The starting design was a nanobody (VHH) directed at an ArsR family transcriptional regulator from Balneolales. All structures and binding outcomes here were predicted by computation, and none came from an assay.

Target sequence: MAITKAKLFDTSRKRSAELMKALGHPARIAIIELLAERNTCICGDITEELPLAQSTVSQHLKALKNAGIIKGEVDGVRTCYCLNSDGIVELNDLLTPLVKNLKTATQEQCC

Starting nanobody sequence: QVKLQESGGGLVQPGGSLRLSCASSVPVRTILEIGWYRQAPGKQRELVAGIVIGGETNYADSVKGRFTISRDDAKNTVFLQMNSLTTEDTAVYYCNALYLDRGFIIGYWGQGTQVTVSS

Computed backbone of the complex, before any changes:
């Protein structure tokens, strides 16, 4: 069955919403900003001490990974989370045109 | 390399209040998560309250509505306001920082401050 134009737009809207939902938390924005600023990954031994295993930060890392904004790789007993180039390219490809269109469609007066 | 210094503990009567401070050697806005933990004699250390990078807070059920965690980025300090204290709140209170140190999450502990609630 051929994919209709409307179905293609639905998939793009759904994916854009998923990315925005994953980024729609101040902690997650702060985490990806820190990753970009430090130009590094976040690595941790999730089998180690109680604070990391039960941390809120671990939950946010998992949410970003599930959305594809960061990627996880296992290196022995450690898990490392890095910015995912494929995910960031996708974010840019979906959201940059949306923001551009919104900017050109703004109104000085509603009436 | 993160150094944490707790202060503000002491002796207080039931129903009283104390404010604990955790001073940090690094900007607190860059710490991934800061938690207050407590350990009573003969018990395991337990999480009391946490504040994550970006400002979201969480609390143990036993302290909800009585304790408030906050941070002051200008002072590089995290606070725990403890109200309506009971003898069951008697413990050594520790702050813990989960910090990204050259790509690794490292947990740093302070030395602790004693809180004693006694009539």
């Amino acid at each position: 069955m051929a994919i209709t134009k409307a179905k293609l737009f639905d998939t793009s809207r759904k994916r854009s919403a998923e990315l925005m939902k994953a980024l729609g938390h101040p902690a997650r924005i702060a985490i990806i900003e820190l990753l970009a600023e430090r130009n590094t990954c976040i690595c941790g031994d999730i089998t180690e001490e109680l604070p990391l295993a039960q941390s809120t930060v671990s939950q946010h890392l998992k949410a970003l990974k599930n959305a594809g904004i960061i990627k996880g790789e296992v290196d022995g007993v450690r898990t490392c989370y890095c910015l995912n180039s494929d995910g960031i390219v996708e974010l840019n490809d979906l959201l940059t045109p949306l923001v551009k269109n919104l900017k050109t469609a703004t109104q000085e007066q509603c009436c | 390399q993160v150094k944490l210094q707790e202060s503000g503990g002491g002796l207080v009567q039931p129903g009283g209040s104390l404010r604990l401070s955790c001073a940090s050697s690094v900007p607190v806005r860059t710490i991934l998560e800061i938690g207050w933990y407590r350990q009573a004699p003969g018990k395991q250390r337990e999480l009391v309250a946490g504040i994550v990078i970006g400002g979201e807070t969480n609390y143990a059920d036993s302290v909800k509505g009585r304790f408030t965690i906050s941070r002051d980025d200008a002072k590089n300090t995290v606070f725990l306001q403890m109200n309506s204290l009971t003898t069951e709140d008697t413990a050594v209170y520790y702050c813990n920082a989960l910090y990204l140190d050259r790509g690794f999450i490292i947990g740093y502990w302070g030395q602790g401050t004693q809180v004693t609630v006694s009539s």

With residues numbered sequentially along each chain, rather than by an antibody scheme, the nanobody sat as follows. In CDR1, Leu32 leaned on target Val57, and Glu33 hydrogen-bonded to the backbone of target Thr56 and Val57. CDR2 lay against target His25, Ala27, Ala30 and Thr56. In CDR3, the backbones of Gly103 and Ile105 paired with that of target Cys43, while nearby side chains covered target Ile42, Pro51 and Leu52. Framework residues Tyr37 and Trp109 also met target Pro51. This design was the first reference, and each new design was built from and compared with the current reference.

For Leu32→Trp/Glu56→Phe, predicted binding was far lower. Leu32 had touched target Val57, and Glu56 had hydrogen-bonded to target His25 and His60. No reliable pose emerged, so crowding by tryptophan and loss of those polar bonds both remained possible causes.

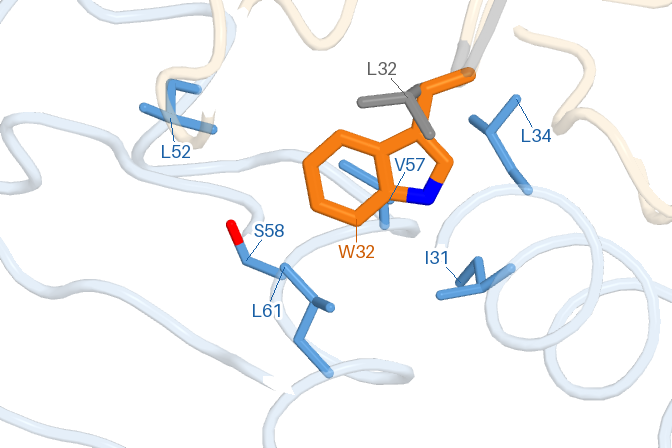
Leu32→Trp laid onto the reference pose near target Leu34, Val57 and Leu61, with the old side chain gray, the new one orange and target residues blue. In every panel, a dashed line is a polar contact in that particular model; the text goes by what most predictions agree on, which may be fewer bonds.

With Val52→Ile/Phe104→Tyr, the binder was predicted to bind about as strongly as the reference. Ile52 kept target Ala27 and Val57 but lost Thr56, and Tyr104 met target Cys43 and Arg78 as phenylalanine had. Neither conservative substitution found a new partner, and CDR1 shed some contacts, so the reference stood.

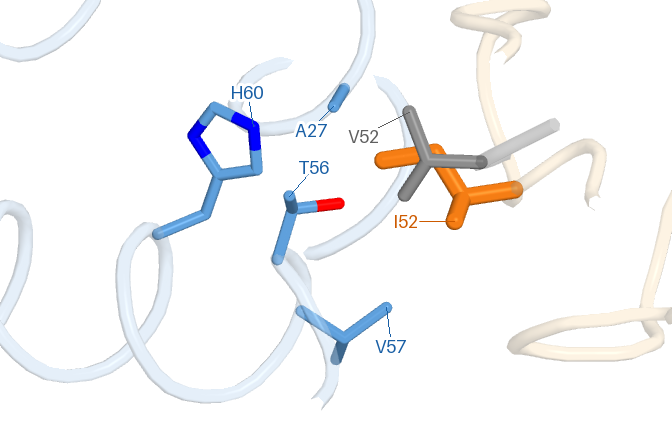
Val52→Ile beside target Ala27, Thr56, Val57 and His60.

In terms of modelled binding, Leu32→Tyr/Leu100→Phe was a large step backward. Leu32 had rested on target Val57, and Leu100 on target Leu34 and Ile42. Rigid rings may have fitted these sites poorly, but the variant could not be placed with confidence.

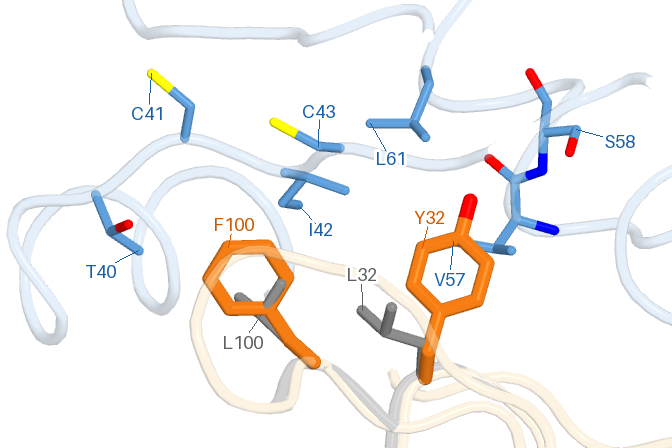
Leu100→Phe and Leu32→Tyr overlaid on the reference pose near target Cys41, Ile42 and Val57.

The Asn58→Ser variant was expected to bind about as well as the reference, which was retained. Asn58 had hydrogen-bonded to target Thr56, whereas the shorter serine only grazed it, suggesting that this bond contributed little.

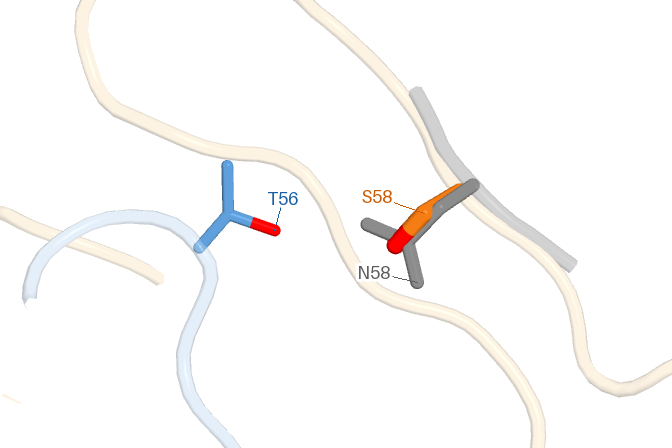
Asn58→Ser next to target Thr56.

It seemed that Leu32→Phe/Leu98→Met/Leu100→Asp left predicted affinity far lower. The leucines had covered nonpolar target residues, including Val57, Leu52 and Ile42 respectively. Burying an aspartate there could be costly, as could another ring at binder position 32, though no dependable pose was available to show either.

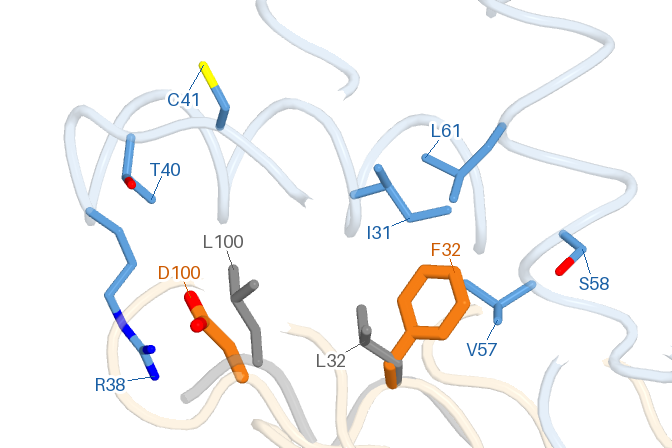
Leu32→Phe and Leu100→Asp on the reference pose, with target Arg38, Cys41 and Val57.

For Leu32→Tyr/Leu98→Met/Ile105→Thr, computed binding fell sharply, and the binder's placement became uncertain. Ile105 had nestled against target Ile42 and Leu52, a greasy setting for threonine's hydroxyl. Every aromatic replacement of Leu32 had fared badly, but always alongside other substitutions, so its share of the blame was unresolved.

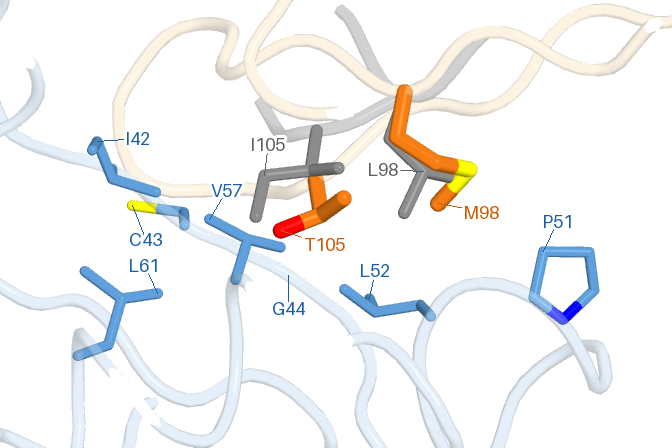
Ile105→Thr and Leu98→Met on the reference pose, near target Ile42, Pro51 and Leu52.

Edited by Glu33→Leu, the binder was predicted to bind much less strongly, with no credible pose. Glu33 had hydrogen-bonded to the target's Thr56 side chain and to the backbone of Thr56 and Val57, at the start of a helix. A carboxylate suits the exposed amide groups at such a helix end, and leucine's inability to satisfy them probably explained the loss.

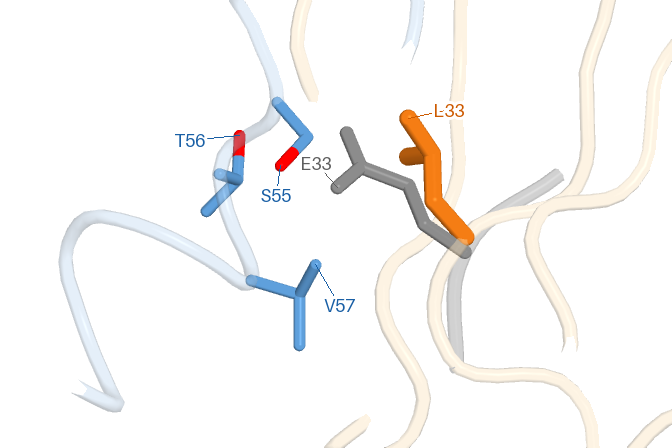
Glu33→Leu superimposed on the reference pose at target Ser55, Thr56 and Val57.

In terms of predicted binding, Phe104→Met was an improvement over the reference. Methionine kept the ring's contacts with target Cys43 and Arg78, and the binder's Gly107 backbone gained a hydrogen bond to target Glu49. A flexible side chain may have let CDR3 settle more comfortably. This design became the reference.

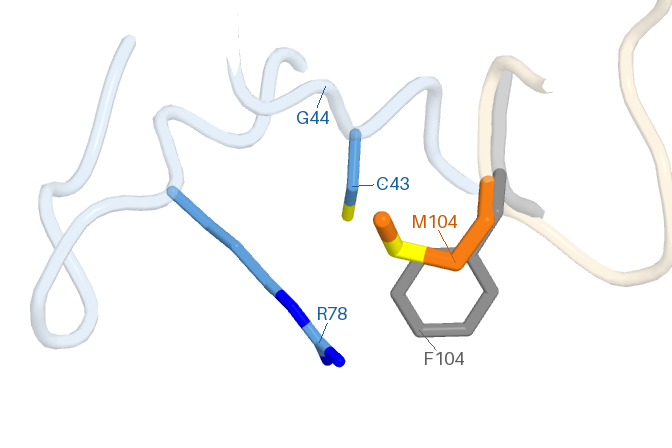
Phe104→Met beside target Cys43, Gly44 and Arg78.

The Asn96→Ser variant was expected to bind far less tightly than the reference. Asn96 had pressed on target Pro51, but serine merely brushed target Leu50. The binder's Leu98 also lost target Pro51 and Leu52, a loosening that apparently outweighed gains such as Trp109 reaching target Leu50.

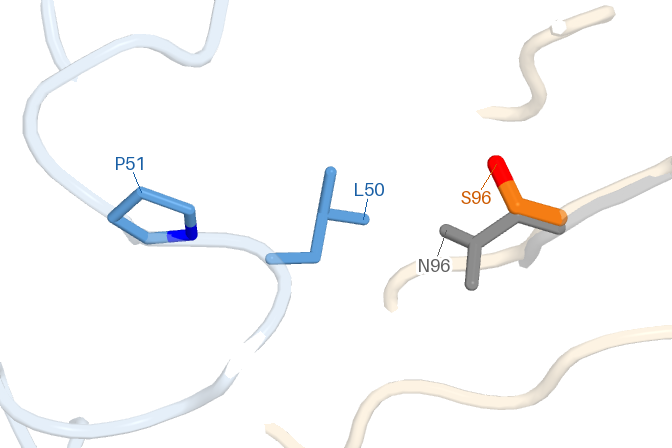
Asn96→Ser near target Leu50 and Pro51.

Glu33→Phe/Gly54→Leu/Met104→Pro appeared to leave computed affinity much lower, and gave no trustworthy pose. Each substitution carried a plausible cost. Phenylalanine removed the helix-binding carboxylate, leucine added bulk where glycine had skimmed target Pro26, Ala27 and Ala30, and proline could distort the backbone paired with target Cys43.

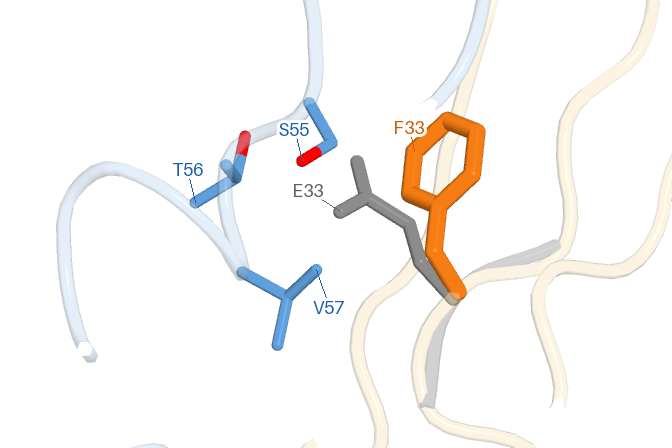
Glu33→Phe on the reference pose, facing target Ser55, Thr56 and Val57.

For Leu98→Lys/Gly107→Val, predicted binding was far lower, and the complex was poorly defined. Lysine brought a charge where Leu98 had covered target Pro51 and Leu52. Valine may also have strained the backbone through which Gly107 bonded to target Glu49.

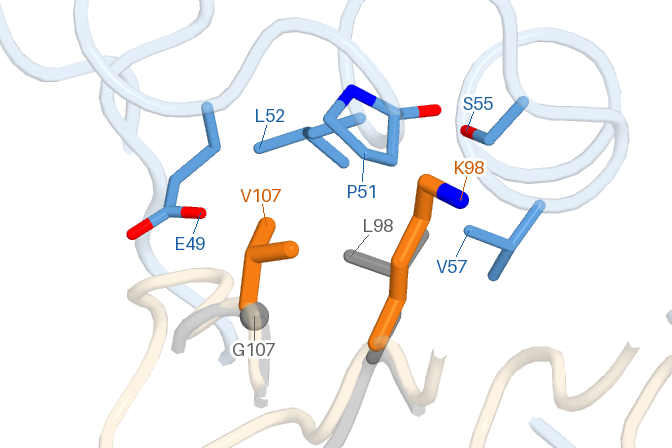
Leu98→Lys and Gly107→Val overlaid on the reference pose near target Glu49, Pro51 and Leu52.

With Val52→Leu, the binder was predicted to bind less strongly. Valine had touched target Ala27, Thr56 and Val57, whereas leucine kept only Thr56, and the binder's Glu33 lost its bond to that threonine's side chain. Since isoleucine had been tolerated in a paired substitution, this site may prefer branching close to the backbone.

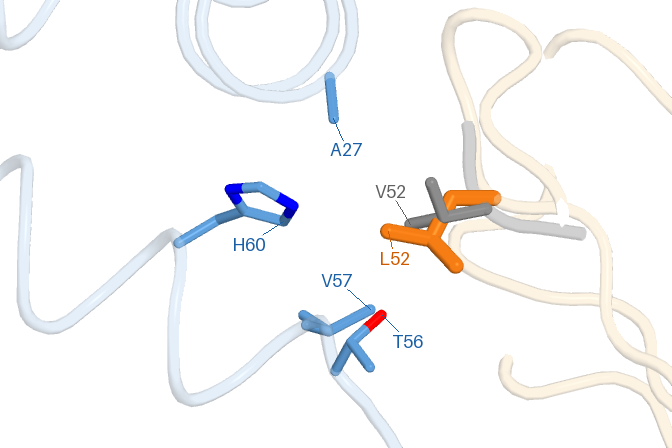
Val52→Leu among target Ala27, Thr56, Val57 and His60.

In terms of computed binding, Ile53→Ser/Asn58→Asp/Ile105→Thr was a major setback, with no reliable placement. Ile53 had covered target Ala30, Asn58 had bonded to target Thr56, and Ile105 had met target Ile42, Cys43 and Leu52. Making both isoleucines polar plausibly weakened the hydrophobic contact.

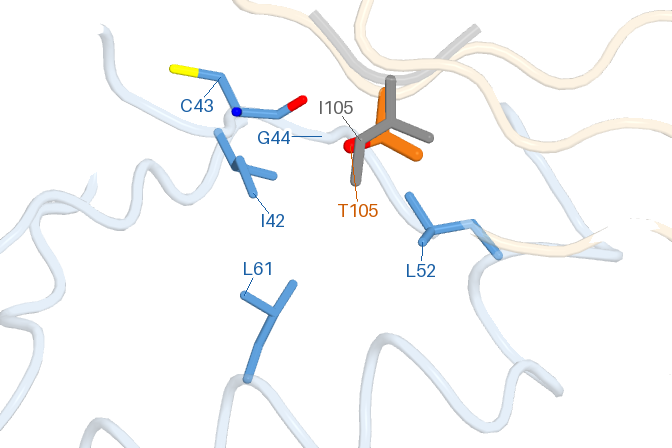
Ile105→Thr on the reference pose, beside target Ile42, Cys43 and Leu52.

The Ile53→Tyr/Gly103→Ala/Ile105→Val variant was expected to bind more tightly than the reference. Tyr53 reached target Leu34 as well as Ala30, and Ala103 and Val105 preserved the backbone pairing with target Cys43. The smaller valine kept target Leu52 but gave up Ile42, which the binder's Leu32 picked up. Glu56 and Gly107 of the binder lost their hydrogen bonds, so better nonpolar contact may have driven the gain, though no single substitution could be credited. All three passed into the new reference.

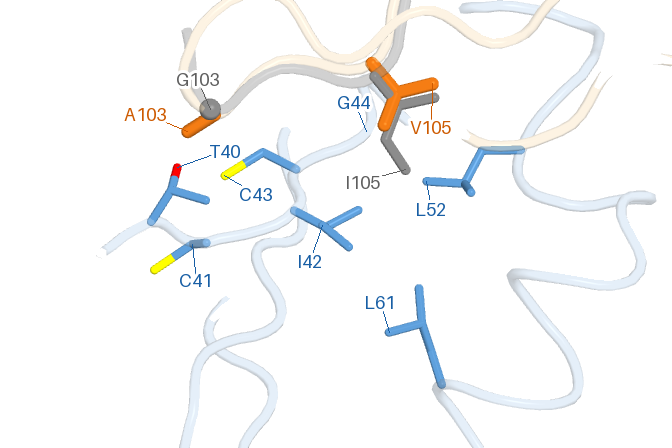
Ile105→Val and Gly103→Ala along target Cys41, Ile42, Cys43 and Leu52.

It seemed that Asn58→Asp left predicted affinity about where it was. Aspartate still touched target Thr56 without hydrogen-bonding to it, again suggesting a dispensable bond. Framework Tyr37 and Leu47 gained contacts with target Pro51 and Ser55 respectively, but the substitution was not carried forward.

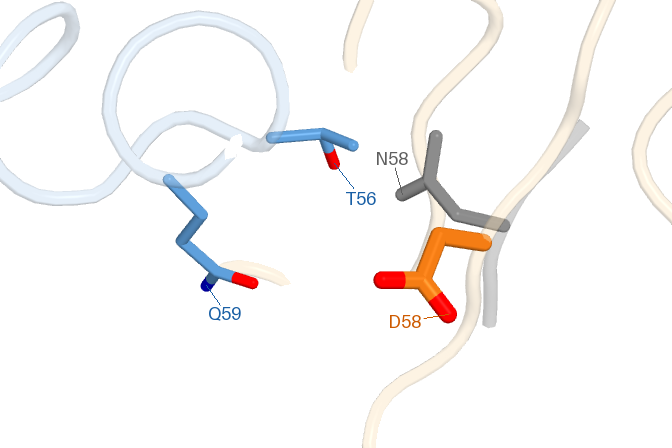
Asn58→Asp near target Thr56 and Gln59.

For Asn58→Leu/Ala103→Trp, modelled binding was much lower, and no convincing pose was found. Because Asn58's bond to target Thr56 had seemed expendable, suspicion fell on bulky tryptophan disturbing the backbone pairing with target Cys43, although leucine could not be cleared.

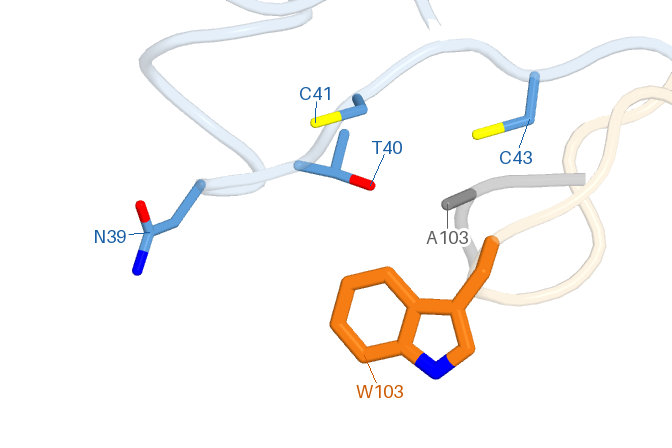
Ala103→Trp laid onto the reference pose by target Asn39, Thr40, Cys41 and Cys43.

Edited by Asn96→Ser/Ala103→Met, the binder was predicted to bind more strongly, and became the reference. Met103 kept the backbone bond to target Cys43 and added side-chain contact with it. Ser96 again gave up target Pro51, but this time the binder's Leu98 held target Leu52 and gained Leu50. Asn96→Ser alone had been very harmful in an earlier reference, making methionine the likelier source of the gain, although the changed background may also have mattered.

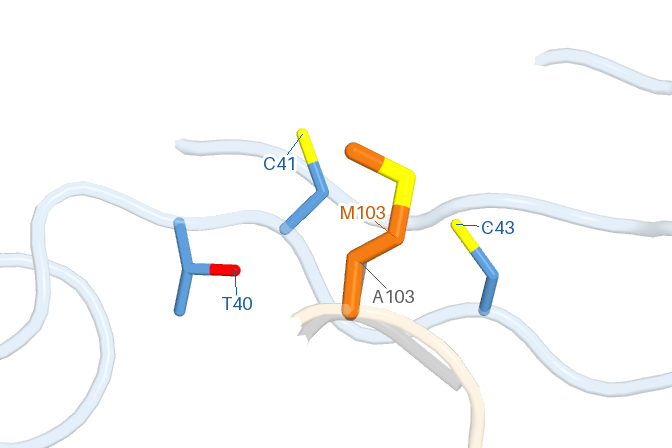
Ala103→Met beside target Thr40, Cys41 and Cys43.

In terms of predicted binding, Leu100→Asp/Tyr108→Arg was a large step backward, leaving the pose uncertain. Leu100 had rested on target Ile42, while Tyr108 had scarcely reached target Leu50. Charge beside the nonpolar isoleucine was a plausible culprit, but the substitutions were not tested separately.

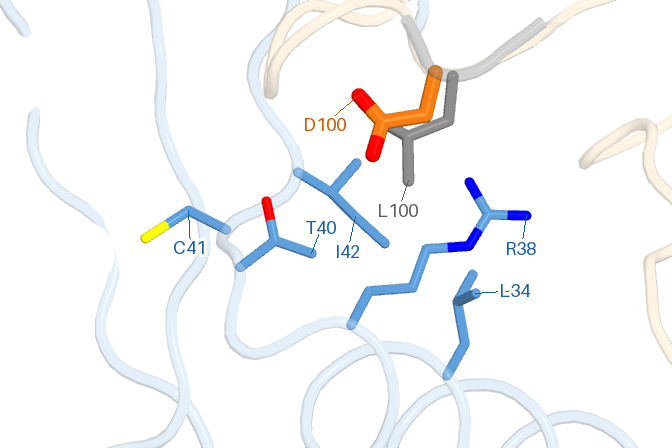
Leu100→Asp on the reference pose, near target Leu34, Arg38 and Ile42.

The best design overall therefore carried Ile53→Tyr/Asn96→Ser/Gly103→Met/Phe104→Met/Ile105→Val. It was predicted to bind far better than the starting design, with a confidently modelled interface.

Final nanobody sequence: QVKLQESGGGLVQPGGSLRLSCASSVPVRTILEIGWYRQAPGKQRELVAGIVYGGETNYADSVKGRFTISRDDAKNTVFLQMNSLTTEDTAVYYCSALYLDRMMVIGYWGQGTQVTVSS

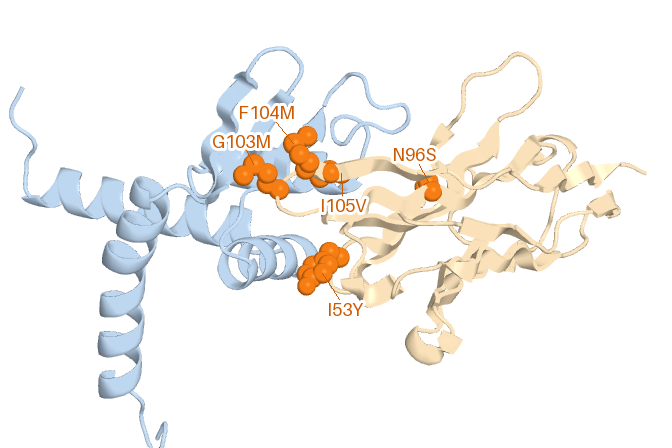
The whole final complex, with the target pale blue, the binder pale orange and side chains that differ from the start as orange spheres.

The predictions favored a binder anchored by hydrogen bonds at a helix end and a strand edge. Glu33 supplied a carboxylate to target Thr56 and Val57, while the backbone at binder positions 103 and 105 paired with target Cys43. Flexible methionines suited binder positions 103 and 104, against target Cys43 and, for the latter, Arg78. Around these anchors, the favored binder used aliphatic Leu32, Val52, Leu98, Leu100 and Val105 to cover target Ile42, Leu50, Leu52 and Val57, with room for Tyr53 over target Ala30 and Leu34. Binder position 58 tolerated small polar alternatives, whereas serine at 96 was acceptable only alongside other changes.

The clearest substitutions to avoid were leucine at binder positions 33 and 52. On the weaker evidence of combined substitutions, the predictions also disfavored aromatic rings at 32, charges at 98 or 100, tryptophan at 103, proline at 104 and threonine at 105.